# Side-chain changes in a minibinder against an Idiomarinaceae solute-binding protein

Our target is a solute-binding protein family 3/N-terminal domain-containing protein from Idiomarinaceae: MLIAFWSAIAIGQAMQQVQAEDDPADIIWGVNTSPPFHISQGDYQGEGICDVLVDVMKQELPKLQQQIRQLPARRITLLMKRERNLCFPCLIKRSSYNAEFNYTDTTHSYPPHGIVAHANAAKKITDRYGNPVSFEALVQDNRFRFAQPIERRYGELQPLVEKHLIGKSHYRIVTGDNAHVNLMTMMLNHRVDYTVDYEMIKRFYEADQVNETDEQLVFLPIAEYQEKVIEGAIGCSNNDWGKRAAEHLNSAVERLQANARFQQALDQWLGEQRPKP

We start from this 67-residue minibinder: MLDLDDPNLKEIYEVEVEDKNGRIREGIIFIKKNGSVNVELDDGDFLRYPSLEELKRDYKVRFKDDR

Folding the sequences together gives this model.
């Protein structure tokens, strides 16, 4: 009789303790390594767009308890899709009717993906498919070898990659921690002809890596993306904690946008001709 | 930049996969609406199959308790 009552109390206490342990901080930042957004090593360590964003949010919201968790992108994806308490500093902002997360106002803007190719391939690509480049036409041409990092997604272009590239002889996946660096180096050595990426990724590679070849990388805009602008925002989990976290962070977005260090980081990696909010 | 809004994603789980030699690796499985699956392993490797059933012909798959 007494044993059954204590067992019920013990179960209730364990559930209460788990719930109390799920909310230790006002903000929990998930951050990955993805130069030039997050730069975790080398001469530019801490100077990434998202590194500076988090630093500014700590400076502007000093009364909030803010924690950082370094995680691979796939783990951040899992946690946010499972609605675990997490914010990501540089999430692509979707329209509000399609949003699965609590977003702040737009923190910054940048041009969409384009083609990054070695100069020899870039000339042939533009001769055949224009500038801006017809991506749908290009991906069907097996004379040009395409590669991508395993974790890269291309938004509206992703269906074309899946339809015309996956499973084809001119398609390659690059894996590992240095995948995008290796991909740029592979292009300079003519082992791959092109990829899809942001111009800022090419800019970071050129700033950070020594080019020991006679080849150069070229960025070409994609015709299907002409005049599109990508909006970045802080995104937090789709739960009550994430709603409160996003509200706190949103109160400082205008100060972030006005912050000289943040604007300098955007100019450095996106270029001074970058789109502005 | 991270884009978490993949309209083709149906389910995502933490998994262990075991090959024919008994080697167990941990990772995350992405199950698409068309039934295709990608497994991104913690060692940097990946597996791509047209279905979970076909993946299971080559690997024993254990789903973690997220569901």
């Amino acid at each position: 009789m007494l044993i059954a009552f204590w067992s019920a109390i013990a179960i209730g206490q364990a559930m209460q303790q788990v719930q109390a342990e799920d909310d230790p901080a006002d903000i929990i930042w998930g951050v990955n390594t993805s130069p030039p957004f997050h730069i975790s090593q080398g001469d530019y360590q801490g100077e990434g767009i998202c590194d500076v964003l988090v630093d500014v949010m700590k400076q502007e919201l000093p009364k909030l308890q803010q924690q950082i968790r370094q995680l691979p992108a796939r783990r951040i994806t899992l946690l946010m899709k499972r609605e675990r308490n997490l914010c990501f500093p540089c999430l692509i902002k979707r329209s509000s009717y399609n949003a699965e997360f609590n977003y702040t106002d737009t923190t910054h803007s940048y041009p969409p993906h384009g083609i990054v190719a070695h100069a020899n391939a870039a000339k042939k690509i533009t001769d055949r498919y224009g500038n801006p480049v017809s991506f749908e036409a290009l991906v069907q041409d097996n004379r040009f070898r395409f590669a991508q990092p395993i974790e890269r997604r291309y938004g509206e272009l992703q269906p074309l990659v899946e339809k015309h590239l996956i499973g084809k002889s001119h398609y390659r996946i690059v894996t590992g921690d240095n995948a995008h660096v290796n991909l740029m180096t592979m292009m300079l050595n003519h082992r791959v002809d092109y990829t899809v990426d942001y111009e800022m990724i090419k800019r970071f590679y050129e700033a950070d890596q020594v080019n020991e070849t006679d080849e150069q990388l070229v960025f070409l805009p994609i015709a299907e993306y002409q005049e599109k602008v990508i909006e970045g925002a802080i995104g937090c989990s789709n739960n009550d904690w994430g709603k409160r976290a996003a509200e706190h962070l949103n109160s400082a977005v205008e100060r972030l946008q006005a912050n000289a260090r943040f604007q300098q980081a955007l100019d450095q990696w996106l270029g001074e001709q970058r789109p502005k909010p | 930049m991270l884009d978490l809004d993949d309209p083709n994603l149906k389910e995502i789980y933490e998994v262990e996969v075991e090959d024919k030699n008994g080697r167990i690796r941990e990772g995350i499985i992405f199950i698409k609406k068309n039934g295709s699956v990608n497994v991104e392993l913690d060692d940097g490797d990946f597996l791509r199959y047209p279905s979970l059933e076909e993946l299971k012909r080559d690997y024993k798959v254990r789903f973690k308790d997220d569901r």

The site centres on the target's helix from A73 to R82, with a hydrophobic region around F88, L91 and I92 and another around I150 and I173. Target arginines 74, 75, 94 and 153 supply positive charge. The binder meets this surface with its N-terminal loop and its strands.

Every structure and binding outcome here is computed rather than measured. A script picks the substitutions, and we compare each variant with the current lead, initially the starting design.

## E40R/F46Y

The sequence containing E40R/F46Y is predicted to bind far more loosely, with no reliable placement on the target. Binder E40 forms a salt bridge with target R153, while binder F46 lies against target I150, I173 and T175. Arginine would turn attraction into repulsion, and tyrosine brings a hydroxyl to a largely nonpolar patch. Either could be responsible.

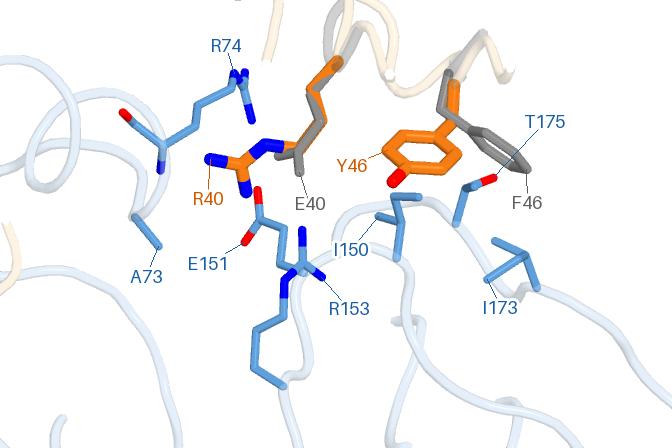
E40R/F46Y is laid onto the earlier pose near target R74, I150, R153 and I173, with old side chains gray, new ones orange and target residues blue. Dashes in these pictures mark polar contacts in a single prediction; the text goes by what most predictions agree on, which may be fewer bonds.

## I12S/I28V

Judged against the current lead, I12S/I28V confers greatly diminished predicted binding, and no convincing complex emerges. Both isoleucines cover the target's helix: binder I12 at T77 and L78, binder I28 at R74, R75 and L78. Shrinking both, and making one polar, plausibly removes too much hydrophobic cover.

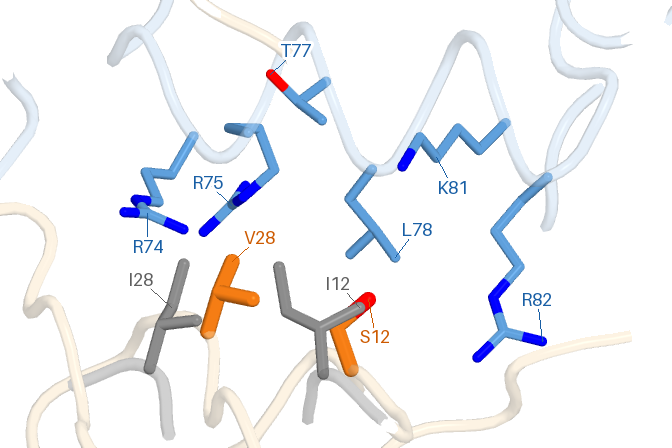
I12S/I28V is shown with target R74, R75, T77 and L78.

## N8K/I28V

The N8K/I28V variant is predicted to bind more avidly, and it becomes the current lead. Binder N8 only grazes target E162, whereas lysine forms a salt bridge with it, a plausible source of the gain. Binder V28 keeps the isoleucine's partners, and binder D6 gains contact with target R153. Since valine is tolerated here, I12S becomes the likelier culprit in the previous variant.

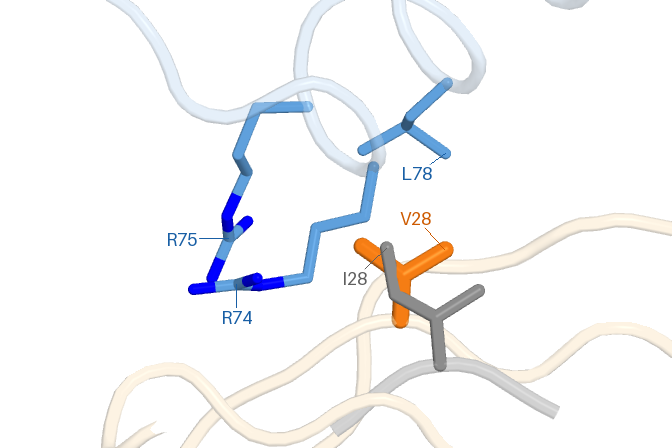
I28V is shown with target R74, R75 and L78.

## M1G/R48Q

With M1G/R48Q, modelled binding is much looser, and the binder finds no dependable position. Binder M1 rests against target F37, I92 and Y110, and glycine gives up that side chain entirely. Binder R48 scarcely reaches target I150. The methionine looks like the larger loss, but this pair cannot establish that.

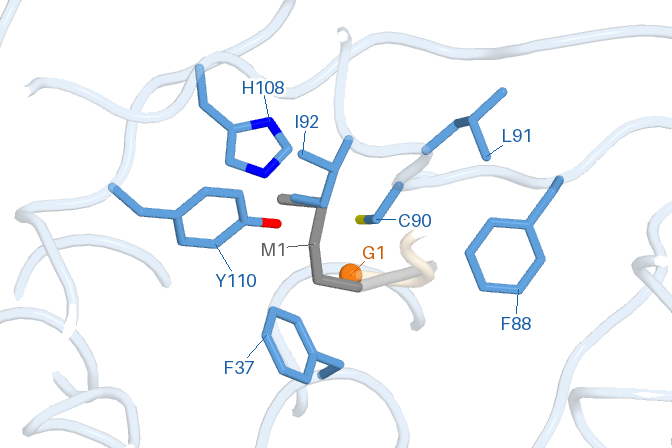
M1G is shown with target F37, I92 and Y110.

## M1G/K64L

Against the current lead, M1G/K64L confers sharply reduced predicted binding. Binder G1 only brushes the methionine's old site, and position 64 has no lasting target contact as either residue. The binder shifts, gaining contacts with target Y97 and T77, while its D3, D5 and D6 lose their packing against target I92, R94 and R153, respectively. A less securely seated loop may explain the drop.

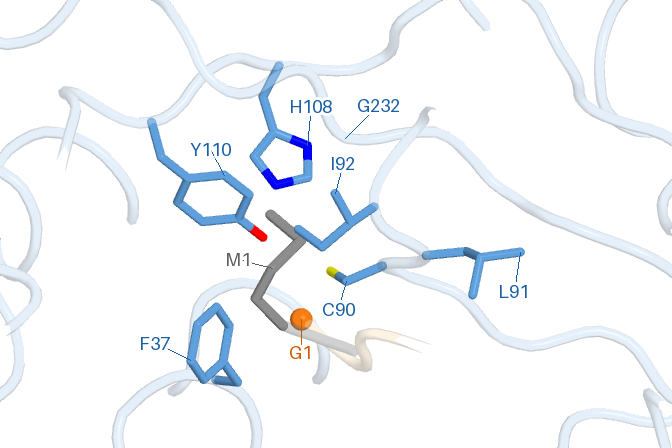
M1G is shown with target F37, C90, I92 and Y110.

## L4Y/D5W

The L4Y/D5W variant is expected to bind far less avidly. Binder L4 nestles among target T77, M80, L91 and F101, and binder D5 pairs with target R94. Tyrosine moves away to target A73, E151 and R152, while tryptophan takes over much of the leucine's site and the salt bridge disappears. These large rings appear to rearrange the loop at a cost their new contacts do not repay.

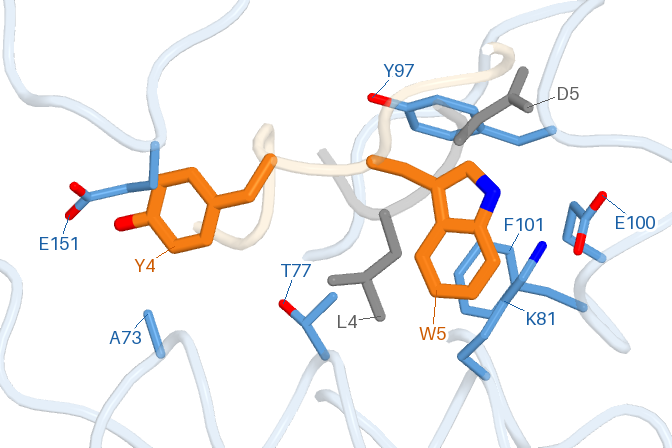
L4Y/D5W is shown near target A73, T77, Y97 and F101, with the old binder laid onto the new pose.

## L2E/L4G

The sequence containing L2E/L4G binds much more loosely in the prediction, which yields no trustworthy arrangement. Binder L2 sits against target I76 and F88, its backbone hydrogen-bonded to those of target C90 and I92. Glutamate would put charge in this greasy spot, while glycine would vacate the hollow that binder L4 fills. Together, they probably unseat the loop.

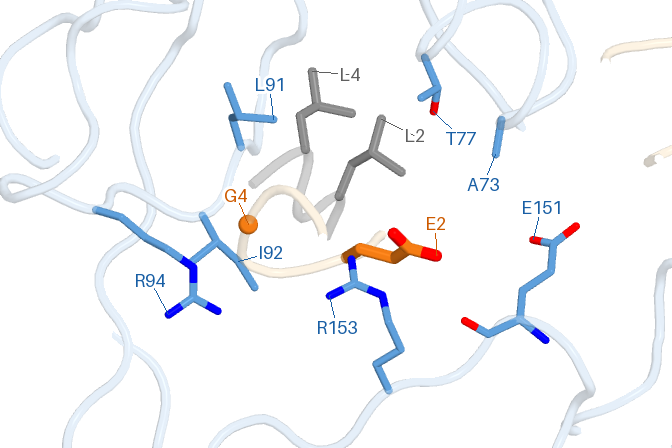
L2E/L4G is laid onto the earlier pose near target A73, T77, L91 and I92.

## F46L/R48Q

Compared with the current lead, F46L/R48Q confers improved predicted binding, so we carry both substitutions forward. Binder F46 by now contacts only target I150, whereas leucine reaches I150, I173 and T175. Binder G44 also gains a backbone hydrogen bond with target T175, while binder Q48 just skims target I173. The smaller, flexible leucine may fit this patch better, although its effect is not isolated.

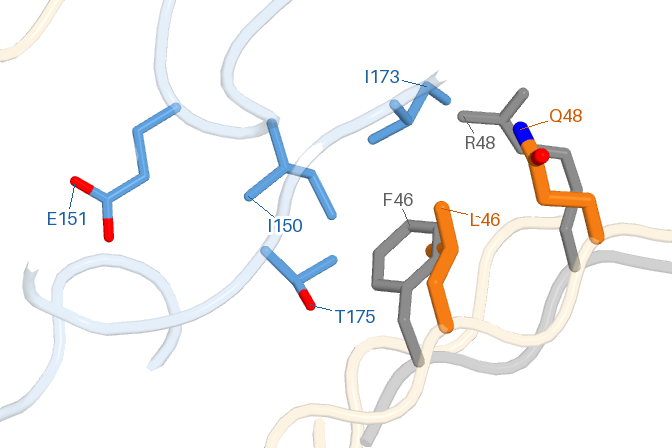
F46L/R48Q is shown with target I150, E151, I173 and T175.

## M1G/I24R

The M1G/I24R variant is expected to bind much less avidly, and its placement is unresolved. Binder M1 now touches target F37, C90, L91, I92 and Y110, packing that glycine would largely surrender. Binder I24 makes no consistent target contact, so any effect of arginine there may be indirect.

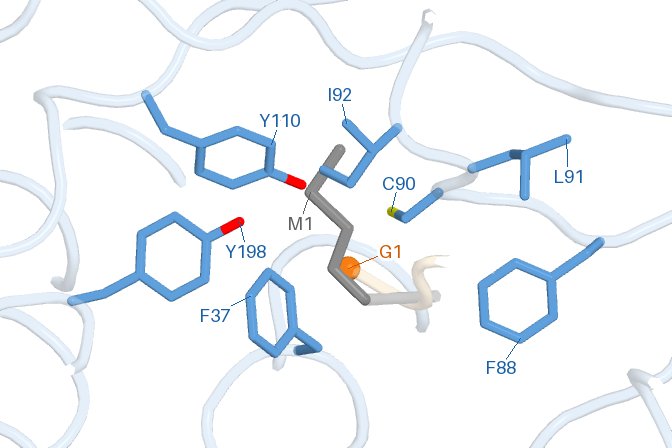
M1G is shown with target F37, C90, L91, I92 and Y110.

## L4P/E26R

Carrying L4P/E26R, the binder is predicted to hold far more loosely, without a credible bound position. Proline constrains the backbone and lacks the reach of binder L4 toward target M80, L91 and F101. Binder E26 lies at the fringe of target R75, where another arginine could be repelled. Both changes may hurt.

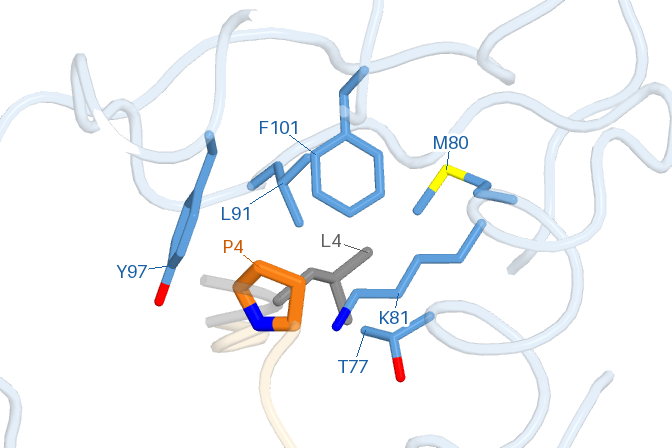
L4P is shown with target T77, M80, L91 and F101.

## M1G/R57K

Relative to the current lead, M1G/R57K confers greatly weakened computed binding, with no reliable complex. R57K preserves the charge at a binder helix position that has no regular target contact. Suspicion therefore falls on the lost methionine packing, though again we have a pair.

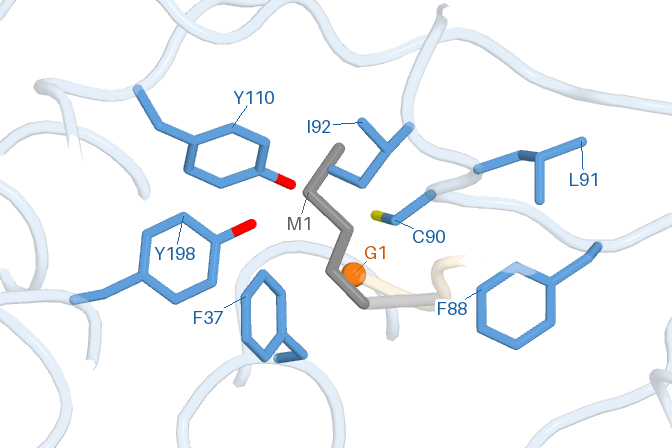
M1G is shown beside target F37, L91, I92 and Y110.

## M1G/N21R

The M1G/N21R variant is expected to bind far less avidly, and it too lacks a well-defined position. Binder N21 sits in a loop without persistent target contact. Its replacement adds positive charge to a binder facing an arginine-rich site, while glycine strips away the terminal side chain.

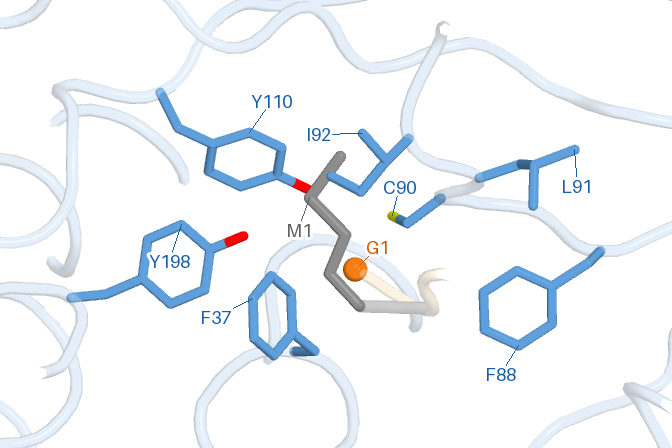
M1G is shown among target F37, F88, I92 and Y110.

## M1G/K32Y

The sequence containing M1G/K32Y is predicted to bind more tightly, and it becomes the current lead. Binder G1 only lightly touches the methionine's old site. Binder K32, however, stands near the like charge of target R153, and tyrosine removes that charge without forming a lasting contact of its own. Relieved repulsion may outweigh the lost packing. So methionine is dispensable in this setting, although nothing shows that glycine itself helps.

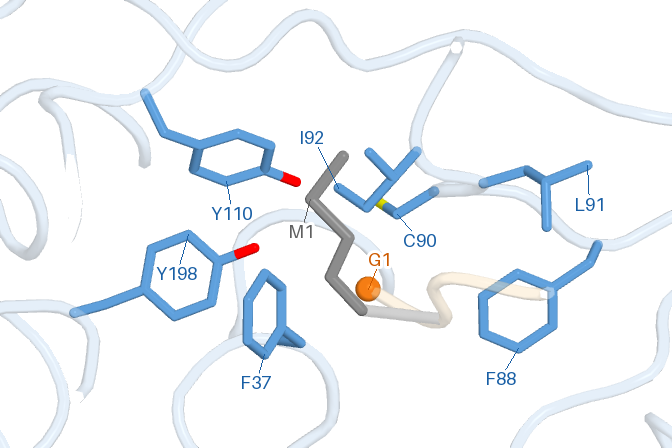
M1G is shown with target F37, F88, C90, I92 and Y110.

## E40Y/L46K

Judged against the current lead, E40Y/L46K confers much poorer predicted binding, and no convincing complex forms. Binder E40 lies against target R74 and I150, where tyrosine would add bulk and remove a complementary charge. Lysine would bring charge to the patch of target I150, I173 and T175 that binder L46 covers. We cannot separate the two effects.

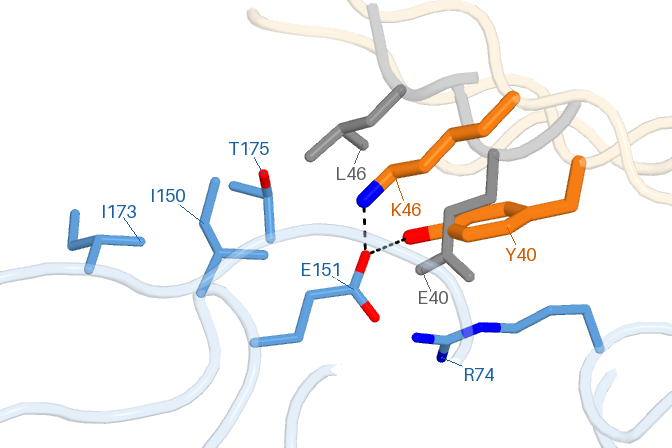
E40Y/L46K is shown with target R74, I150, I173 and T175.

## What this target wants

The best design overall carries M1G/N8K/I28V/K32Y/F46L/R48Q. Its interface is modelled with confidence, and it is predicted to bind far better than the starting design.

Its sequence is: GLDLDDPKLKEIYEVEVEDKNGRIREGVIFIYKNGSVNVELDDGDLLQYPSLEELKRDYKVRFKDDR

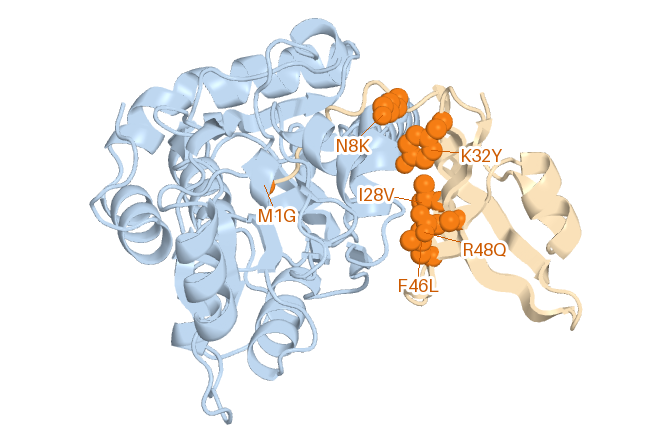
The final complex shows the target in pale blue and the binder in pale orange, with side chains that differ from the start as orange spheres.

Because substitutions always come in pairs, preferences at single positions remain inferences. The predictions favor aliphatic side chains at the binder's main hydrophobic contacts: L2 against target I76 and F88, L4 among target M80, L91 and F101, I12 and V28 on the target's helix, and L46 over target I150 and I173.

Around these, they favor complementary charge. Binder D3 pairs with target R94, binder D6 with target R153, and binder E14 and D42 with target R75, with D42 also reaching target R74. Binder E40 stays beside target R74 and I150, and binder K8 meets the target's acidic E162. Binder position 32, near target R153, appears better left uncharged.

The predictions argue against charged or polar replacements at the hydrophobic contacts, glycine or proline at binder position 4, paired aromatic rings at 4 and 5, and positive charge facing the target's arginines. They also favor caution with the binder's M1, since glycine there accompanies a predicted gain only alongside K32Y.